# Side-chain swaps in a nanobody against HPr

The target is the phosphocarrier protein HPr from Eubacteriales.

Target sequence: MISRTVTVNNNYGLHARPATFFIQKANSYKSSIWVDKDERRVNAKSLLGVLSLGIEKGMEITLIADGEDESVALDGLAALIETGFNE

Starting nanobody, numbered sequentially along the chain: QVQLQESGGGLVQAGGSLRLSCAASGRTFSIRIMGWFRQAPGKEREFVAAVNWGNGRTYNADSVKGRFTISRDNAKNTVSLQMNSLKPEDTAVYYCAALQQIGGTRGFREYWGQGTQVTVSS

Folding the sequences together gives this model.
Amino acid sequence: MISRTVTVNNNYGLHARPATFFIQKANSYKSSIWVDKDERRVNAKSLLGVLSLGIEKGMEITLIADGEDESVALDGLAALIETGFNE
Amino acid sequence: QVQLQESGGGLVQAGGSLRLSCAASGRTFSIRIMGWFRQAPGKEREFVAAVNWGNGRTYNADSVKGRFTISRDNAKNTVSLQMNSLKPEDTAVYYCAALQQIGGTRGFREYWGQGTQVTVSS
């Protein structure tokens, strides 16, 4: 189990379209993955979970992964956030 | 435990409208978000729309933006989906879904309805 804190800096935050790209990427990994914001932790593979956090530009979130590909999963998801969700 | 029941599906011609409704019953405390997904034959289930219960914010998939409006009934743990300007491509089984926060900050349950068929003919 490993974690990494990242800042969401894209203009839209984790709204419907970026959140969809995020959960699609998360679902490509075998690890269990969570997003933690303000002491609420949701399944990163659940679109409703991610949307429920209300993540906007400038907010900090913590990615948590546990499994065989946990390091690859966190690296991939952090890169997606840093590149603006393929926008 | 929460049960979700969809209603309002049916057959409609292209350009027409339908209104779907989803009622949550049972232990409905701390519902955080409710929404709609759809699945056409041979396709993966896709997001349609959702409303965050805490702040009232709505989310729409790009494919339905401007045509579909999700709304909630403040008193009844009910969401509705007004679907206007329907296209044959909107033909699918529409599922209601809800996320409930239970126990602490990390306990969530996700609930799904049985689905309602929407068929849009040319």

All structures and binding effects here were predicted by computer, not measured.

Round 1. Once N52K was introduced in CDR2, the predicted interaction stayed about the same. The binder's Asn52 had only grazed the target's Leu51 and Ser52, while the longer lysine rested against Ser52. That extra contact brought no clear benefit, and the starting design remained the baseline.

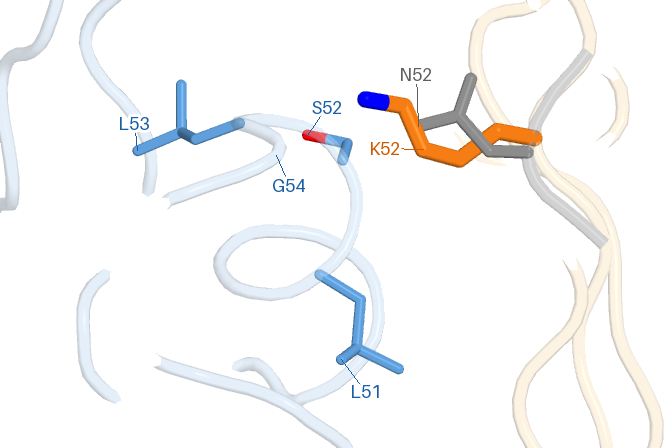
N52K near the target's Leu51 and Ser52, with the old side chain in gray, the new one in orange and target residues in blue. Throughout, dashed lines are the polar contacts of just the one model drawn; the discussion ignores those that don't recur across predictions.

Round 2. The computed verdict on I33P, in CDR1, was a large setback. The binder's Ile33 had nestled against Leu48, Leu51 and Ser52 on a target helix. With proline, the complex could not be placed reliably, so its contacts were unknown. Proline offers less hydrophobic reach and constrains the backbone, and either could have mattered.

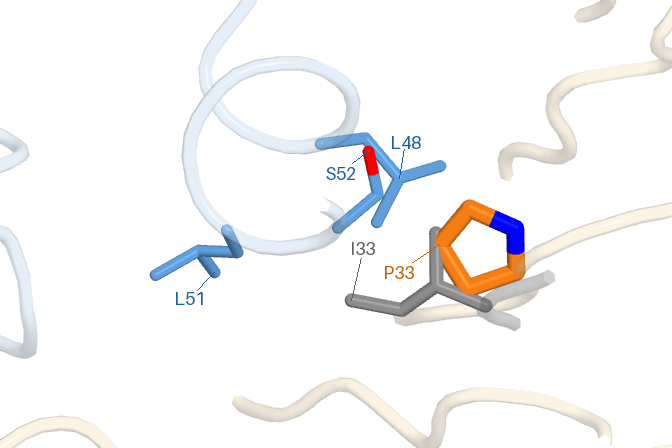
I33P with the target's Leu48, Leu51 and Ser52.

Round 3. Against the baseline, L99Y in CDR3 was predicted to make a better binder. Leu99 had skimmed the target's Leu48, Gly49 and Ser52, whereas tyrosine packed against Val42, Leu48 and Gly49. The binder's Phe108 also shifted from target Val42 to Asn43, and its Thr105 stopped packing against Glu39. The gain may have come from the ring's fit, the loop's adjustment or both. This became the baseline.

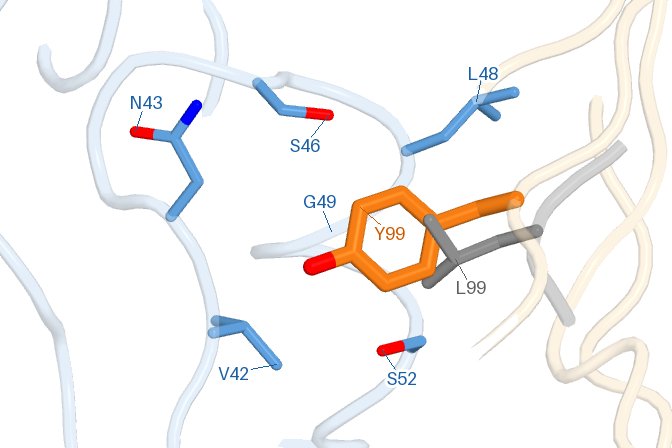
L99Y with the target's Val42, Leu48 and Gly49.

Round 4. The model said that E110D, in CDR3, greatly weakened the interface. The binder's Glu110 had formed a hydrogen bond with the target's Ser46, which aspartate hardly reached. Both side chains are negatively charged, but aspartate is one carbon shorter, so the likely problem was the placement of the carboxylate.

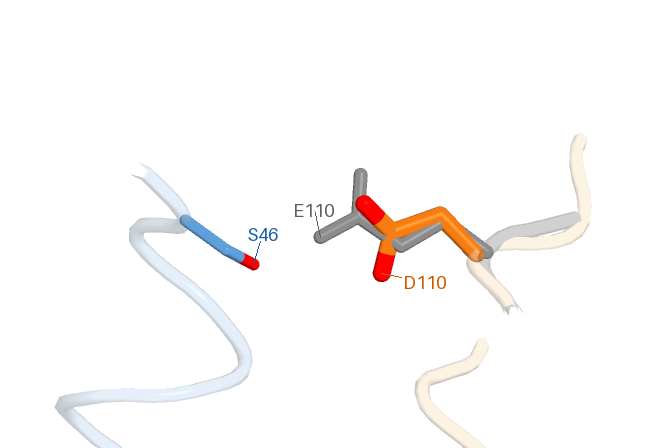
E110D beside the target's Ser46.

Round 5. Under A50W, in CDR2, predicted affinity fell sharply. The binder's Ala50 had sat just at the edge of contact with the target's Leu48 and Leu51, and the tryptophan version yielded no trustworthy binding pose. Although those leucines might seem to invite a larger hydrophobic partner, there was probably no room for one so bulky.

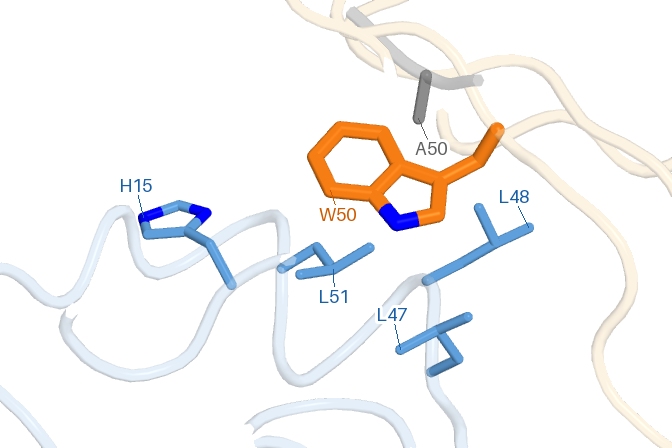
A50W near the target's Leu48 and Leu51.

Round 6. The Y59L form, changed in CDR2, performed worse than the baseline in the prediction. The binder's Tyr59 had both leaned on the target's Leu51 and hydrogen bonded to its backbone. Leucine packed against Leu51 and His15, but its side chain cannot form hydrogen bonds. Greasy contact alone apparently could not replace a ring tipped with a hydroxyl.

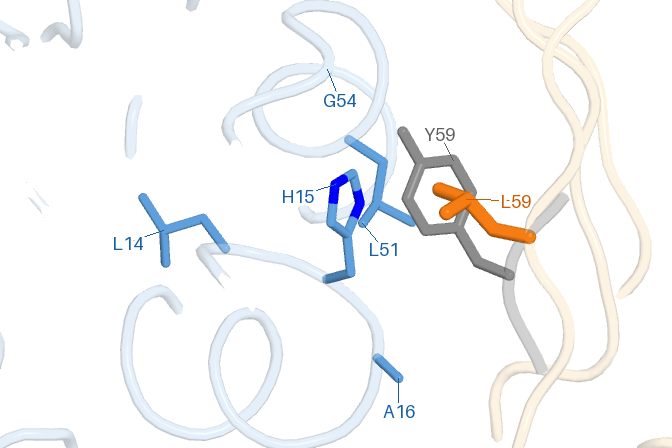
Y59L with the target's His15 and Leu51.

Round 7. Once N52R was introduced, the predicted interaction strengthened. In the current baseline, the binder's Asn52 hydrogen bonded to the backbone of the target's Ser52. Arginine kept that bond and added packing against Ser52 and Gly54. Its flat, donor-rich tip may have suited this surface better than lysine's, although lysine had been tried before Tyr99 was in place. The baseline now carried both L99Y and N52R.

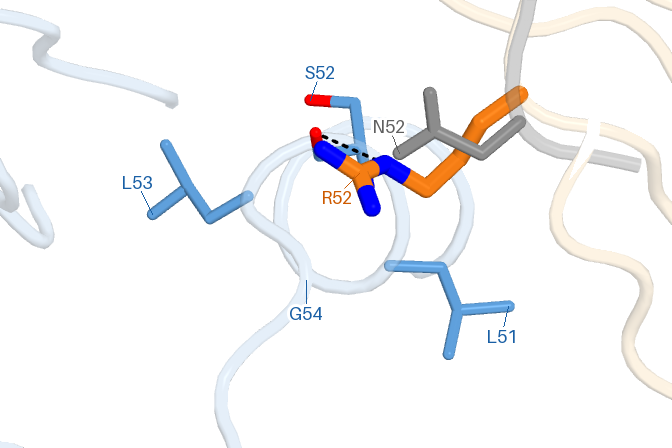
N52R with the target's Ser52 and Gly54.

Round 8. In summary, F108Y in CDR3 was a neutral change by the model's estimate. The binder's Phe108 had rested on the target's Asn43. Tyrosine preserved that contact, added a hydrogen bond to Asn43 and reached Trp34 as well. The richer contacts did not explain the flat result, and phenylalanine stayed.

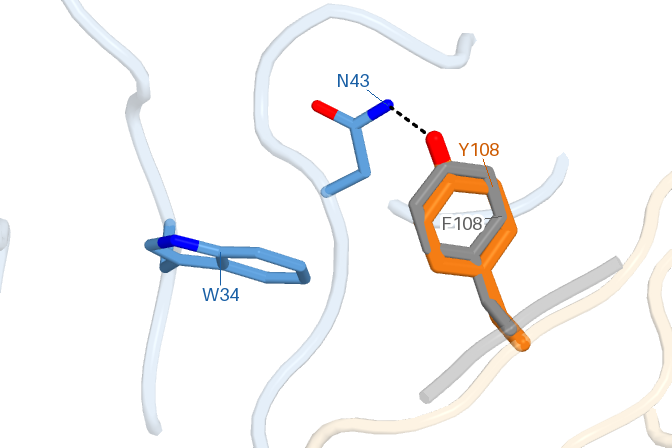
F108Y with the target's Trp34 and Asn43.

Round 9. Against the baseline that now included Arg52, E110D was predicted to leave a poorer binder. This time aspartate retained glutamate's hydrogen bond to the target's Ser46, while the binder's Phe108 moved off target Asn43 and onto Arg41 and Val42. Perhaps the shorter side chain could hold the bond only if the loop adjusted. The penalty was milder than in round 4, but glutamate was favored in both settings.

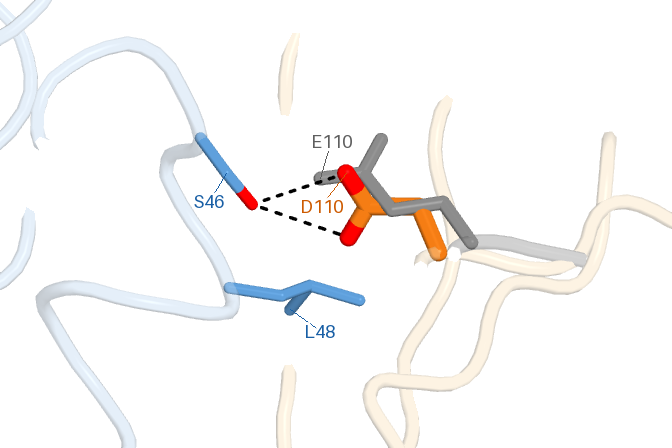
E110D with the target's Ser46 and Leu48.

Round 10. According to the model, Y59K weakened the interface severely. The binder's Tyr59 had packed against the target's His15 and Leu51 and bonded to the Leu51 backbone. Lysine kept only the His15 contact, and the binder's Arg52 also lost its hydrogen bond to the target's Ser52 backbone. Leucine had at least stayed against Leu51, which may be why it cost less than this flexible, charged replacement.

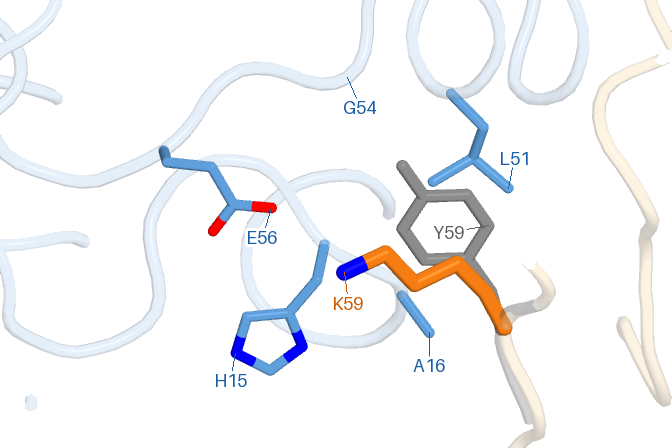
Y59K with the target's His15 and Leu51.

Round 11. Under R106N, in CDR3, computed affinity hardly moved. The binder's Arg106 had only brushed the target's Trp34. Asparagine settled against it, while the binder's Tyr99 stopped packing on target Ser46. Neither length nor positive charge seemed important at position 106, and the swap was not kept.

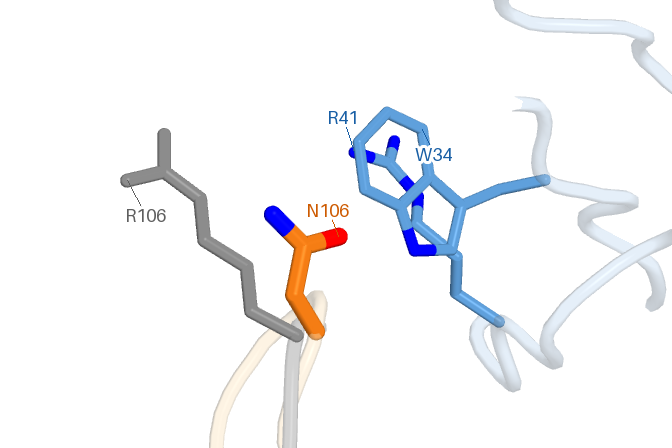
R106N near the target's Trp34 and Arg41.

Round 12. The Y99G form performed on a par with the baseline in the model. The binder's Tyr99 had covered the target's Val42, Ser46, Leu48 and Gly49 and hydrogen bonded to the Asn43 backbone, while glycine made only glancing contact with Leu48. However, the binder's Phe108 left Asn43 for Val42 and Leu48, and its Thr105 regained packing against target Glu39. The loop seemed to compensate, with another ring covering part of the vacated patch. Tyr99 stayed, but it did not appear indispensable.

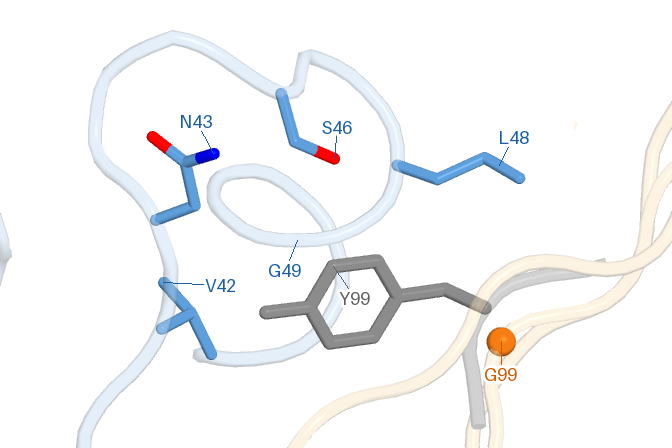
Y99G with the target's Val42, Asn43, Ser46, Leu48 and Gly49.

Round 13. Once R57I was introduced in CDR2, the modelled interaction persisted at about the same strength. The binder's Arg57 had formed a salt bridge with the target's Glu56, whereas isoleucine found no consistent partner. Elsewhere, the binder's Phe108 gained contact with target Trp34, and its Arg52 lost the backbone hydrogen bond to Ser52. The salt bridge may have been worth little, as is common for charge pairs exposed to water. Arg57 was retained.

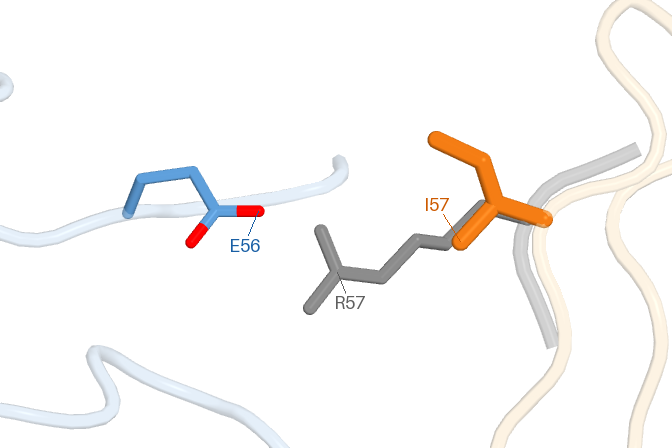
R57I beside the target's Glu56.

Round 14. The predicted result of R52W was a major setback. The binder's Arg52 had lain against the target's Ser52 and Gly54. Tryptophan kept the hydrogen bond to the Ser52 backbone and packed against Arg40, Val42, Ser52 and Leu53. But the binder's Phe47 lost the target's Ala16 and Leu47, and its Tyr59 traded the Leu51 backbone bond for one to His15. Accommodating the bulky ring apparently pulled the binder away from more valuable contacts.

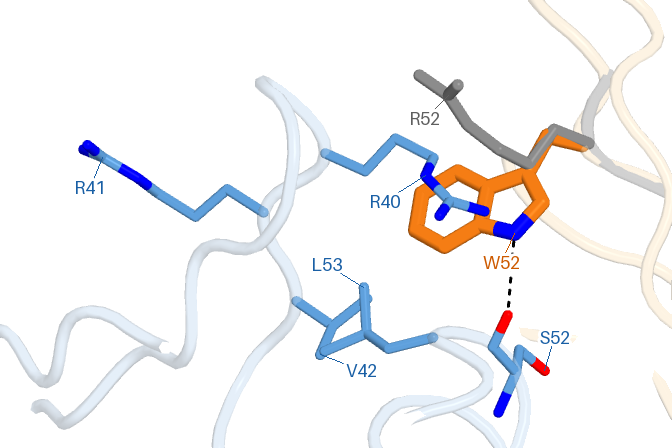
R52W with the target's Arg40, Val42, Ser52 and Leu53, showing the old binder superimposed on the new pose.

Round 15. Compared with the baseline, R52D was predicted to make a far poorer binder. Aspartate scarcely met the target's Ser52, giving up arginine's backbone hydrogen bond and its packing on Ser52 and Gly54. The similarly sized asparagine had made that bond, so shortness was probably not the whole problem. Aspartate cannot donate a hydrogen bond to a backbone carbonyl, and its negative charge may also have been unwelcome.

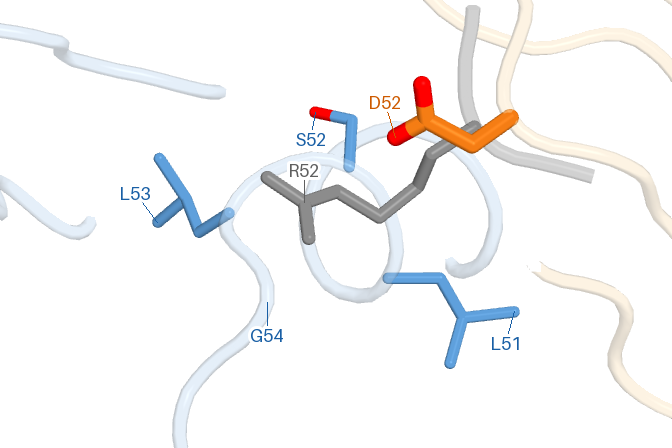
R52D with the target's Ser52 and Gly54.

Round 16. The model indicated that I33A weakened the interface. Where the binder's Ile33 had spanned the target's Leu48, Leu51 and Ser52, alanine reached only Leu48. Together with the proline result, this suggested that the position needed enough hydrophobic bulk to cover that face of the helix.

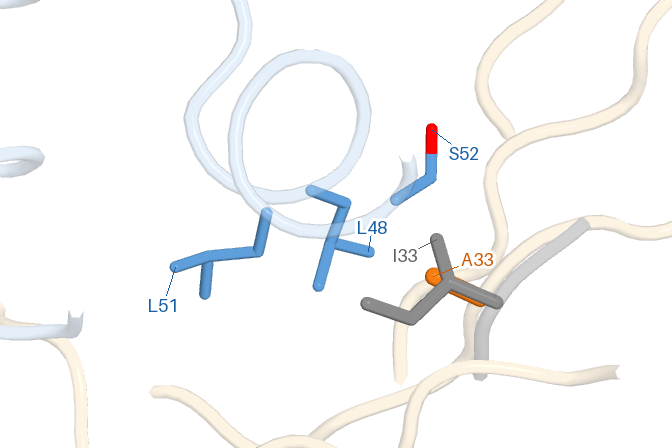
I33A with the target's Leu48, Leu51 and Ser52.

The best design overall was the one from round 7, carrying L99Y and N52R. It was predicted to bind better than the starting nanobody, with moderate confidence in its modelled interface.

Final sequence: QVQLQESGGGLVQAGGSLRLSCAASGRTFSIRIMGWFRQAPGKEREFVAAVRWGNGRTYNADSVKGRFTISRDNAKNTVSLQMNSLKPEDTAVYYCAAYQQIGGTRGFREYWGQGTQVTVSS

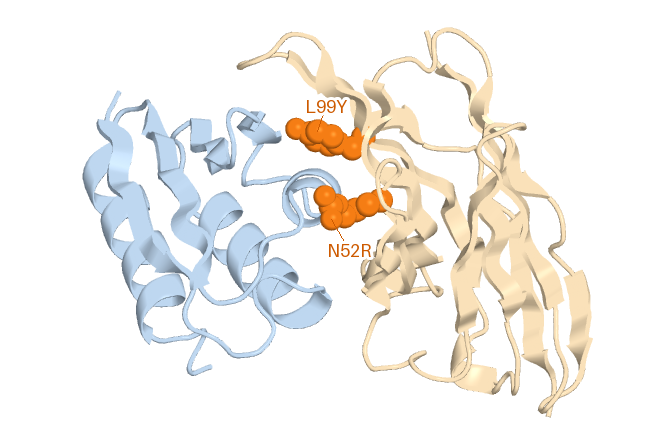
The whole final complex, with the target in pale blue, the binder in pale orange and the side chains that differ from the start as orange spheres.

The predictions favored a binder that covered the target's Leu47, Leu48 and Leu51 with well-fitting hydrophobic side chains. Ile33 did this alongside the framework's Phe37 and Phe47, though those phenylalanines were never swapped. Around that patch, the preferred binder residues combined reach with hydrogen bonding: Tyr59 at the target's Leu51 backbone, Arg52 at its Ser52 backbone and Gly54, and Glu110 at Ser46.

Other binder positions were more forgiving. Tyrosine beat leucine at 99, yet glycine later matched it, with Phe108 covering the target's Val42 and Leu48 instead. The swaps at 57, 106 and 108 changed little, even when a salt bridge vanished or a hydrogen bond appeared.

The predictions argued against alanine or proline at binder position 33, tryptophan at 50 or 52, aspartate at 52 or 110, and leucine or lysine at 59. Above all, they favored keeping the target's leucine patch covered and the hydrogen bonds around it within easy reach.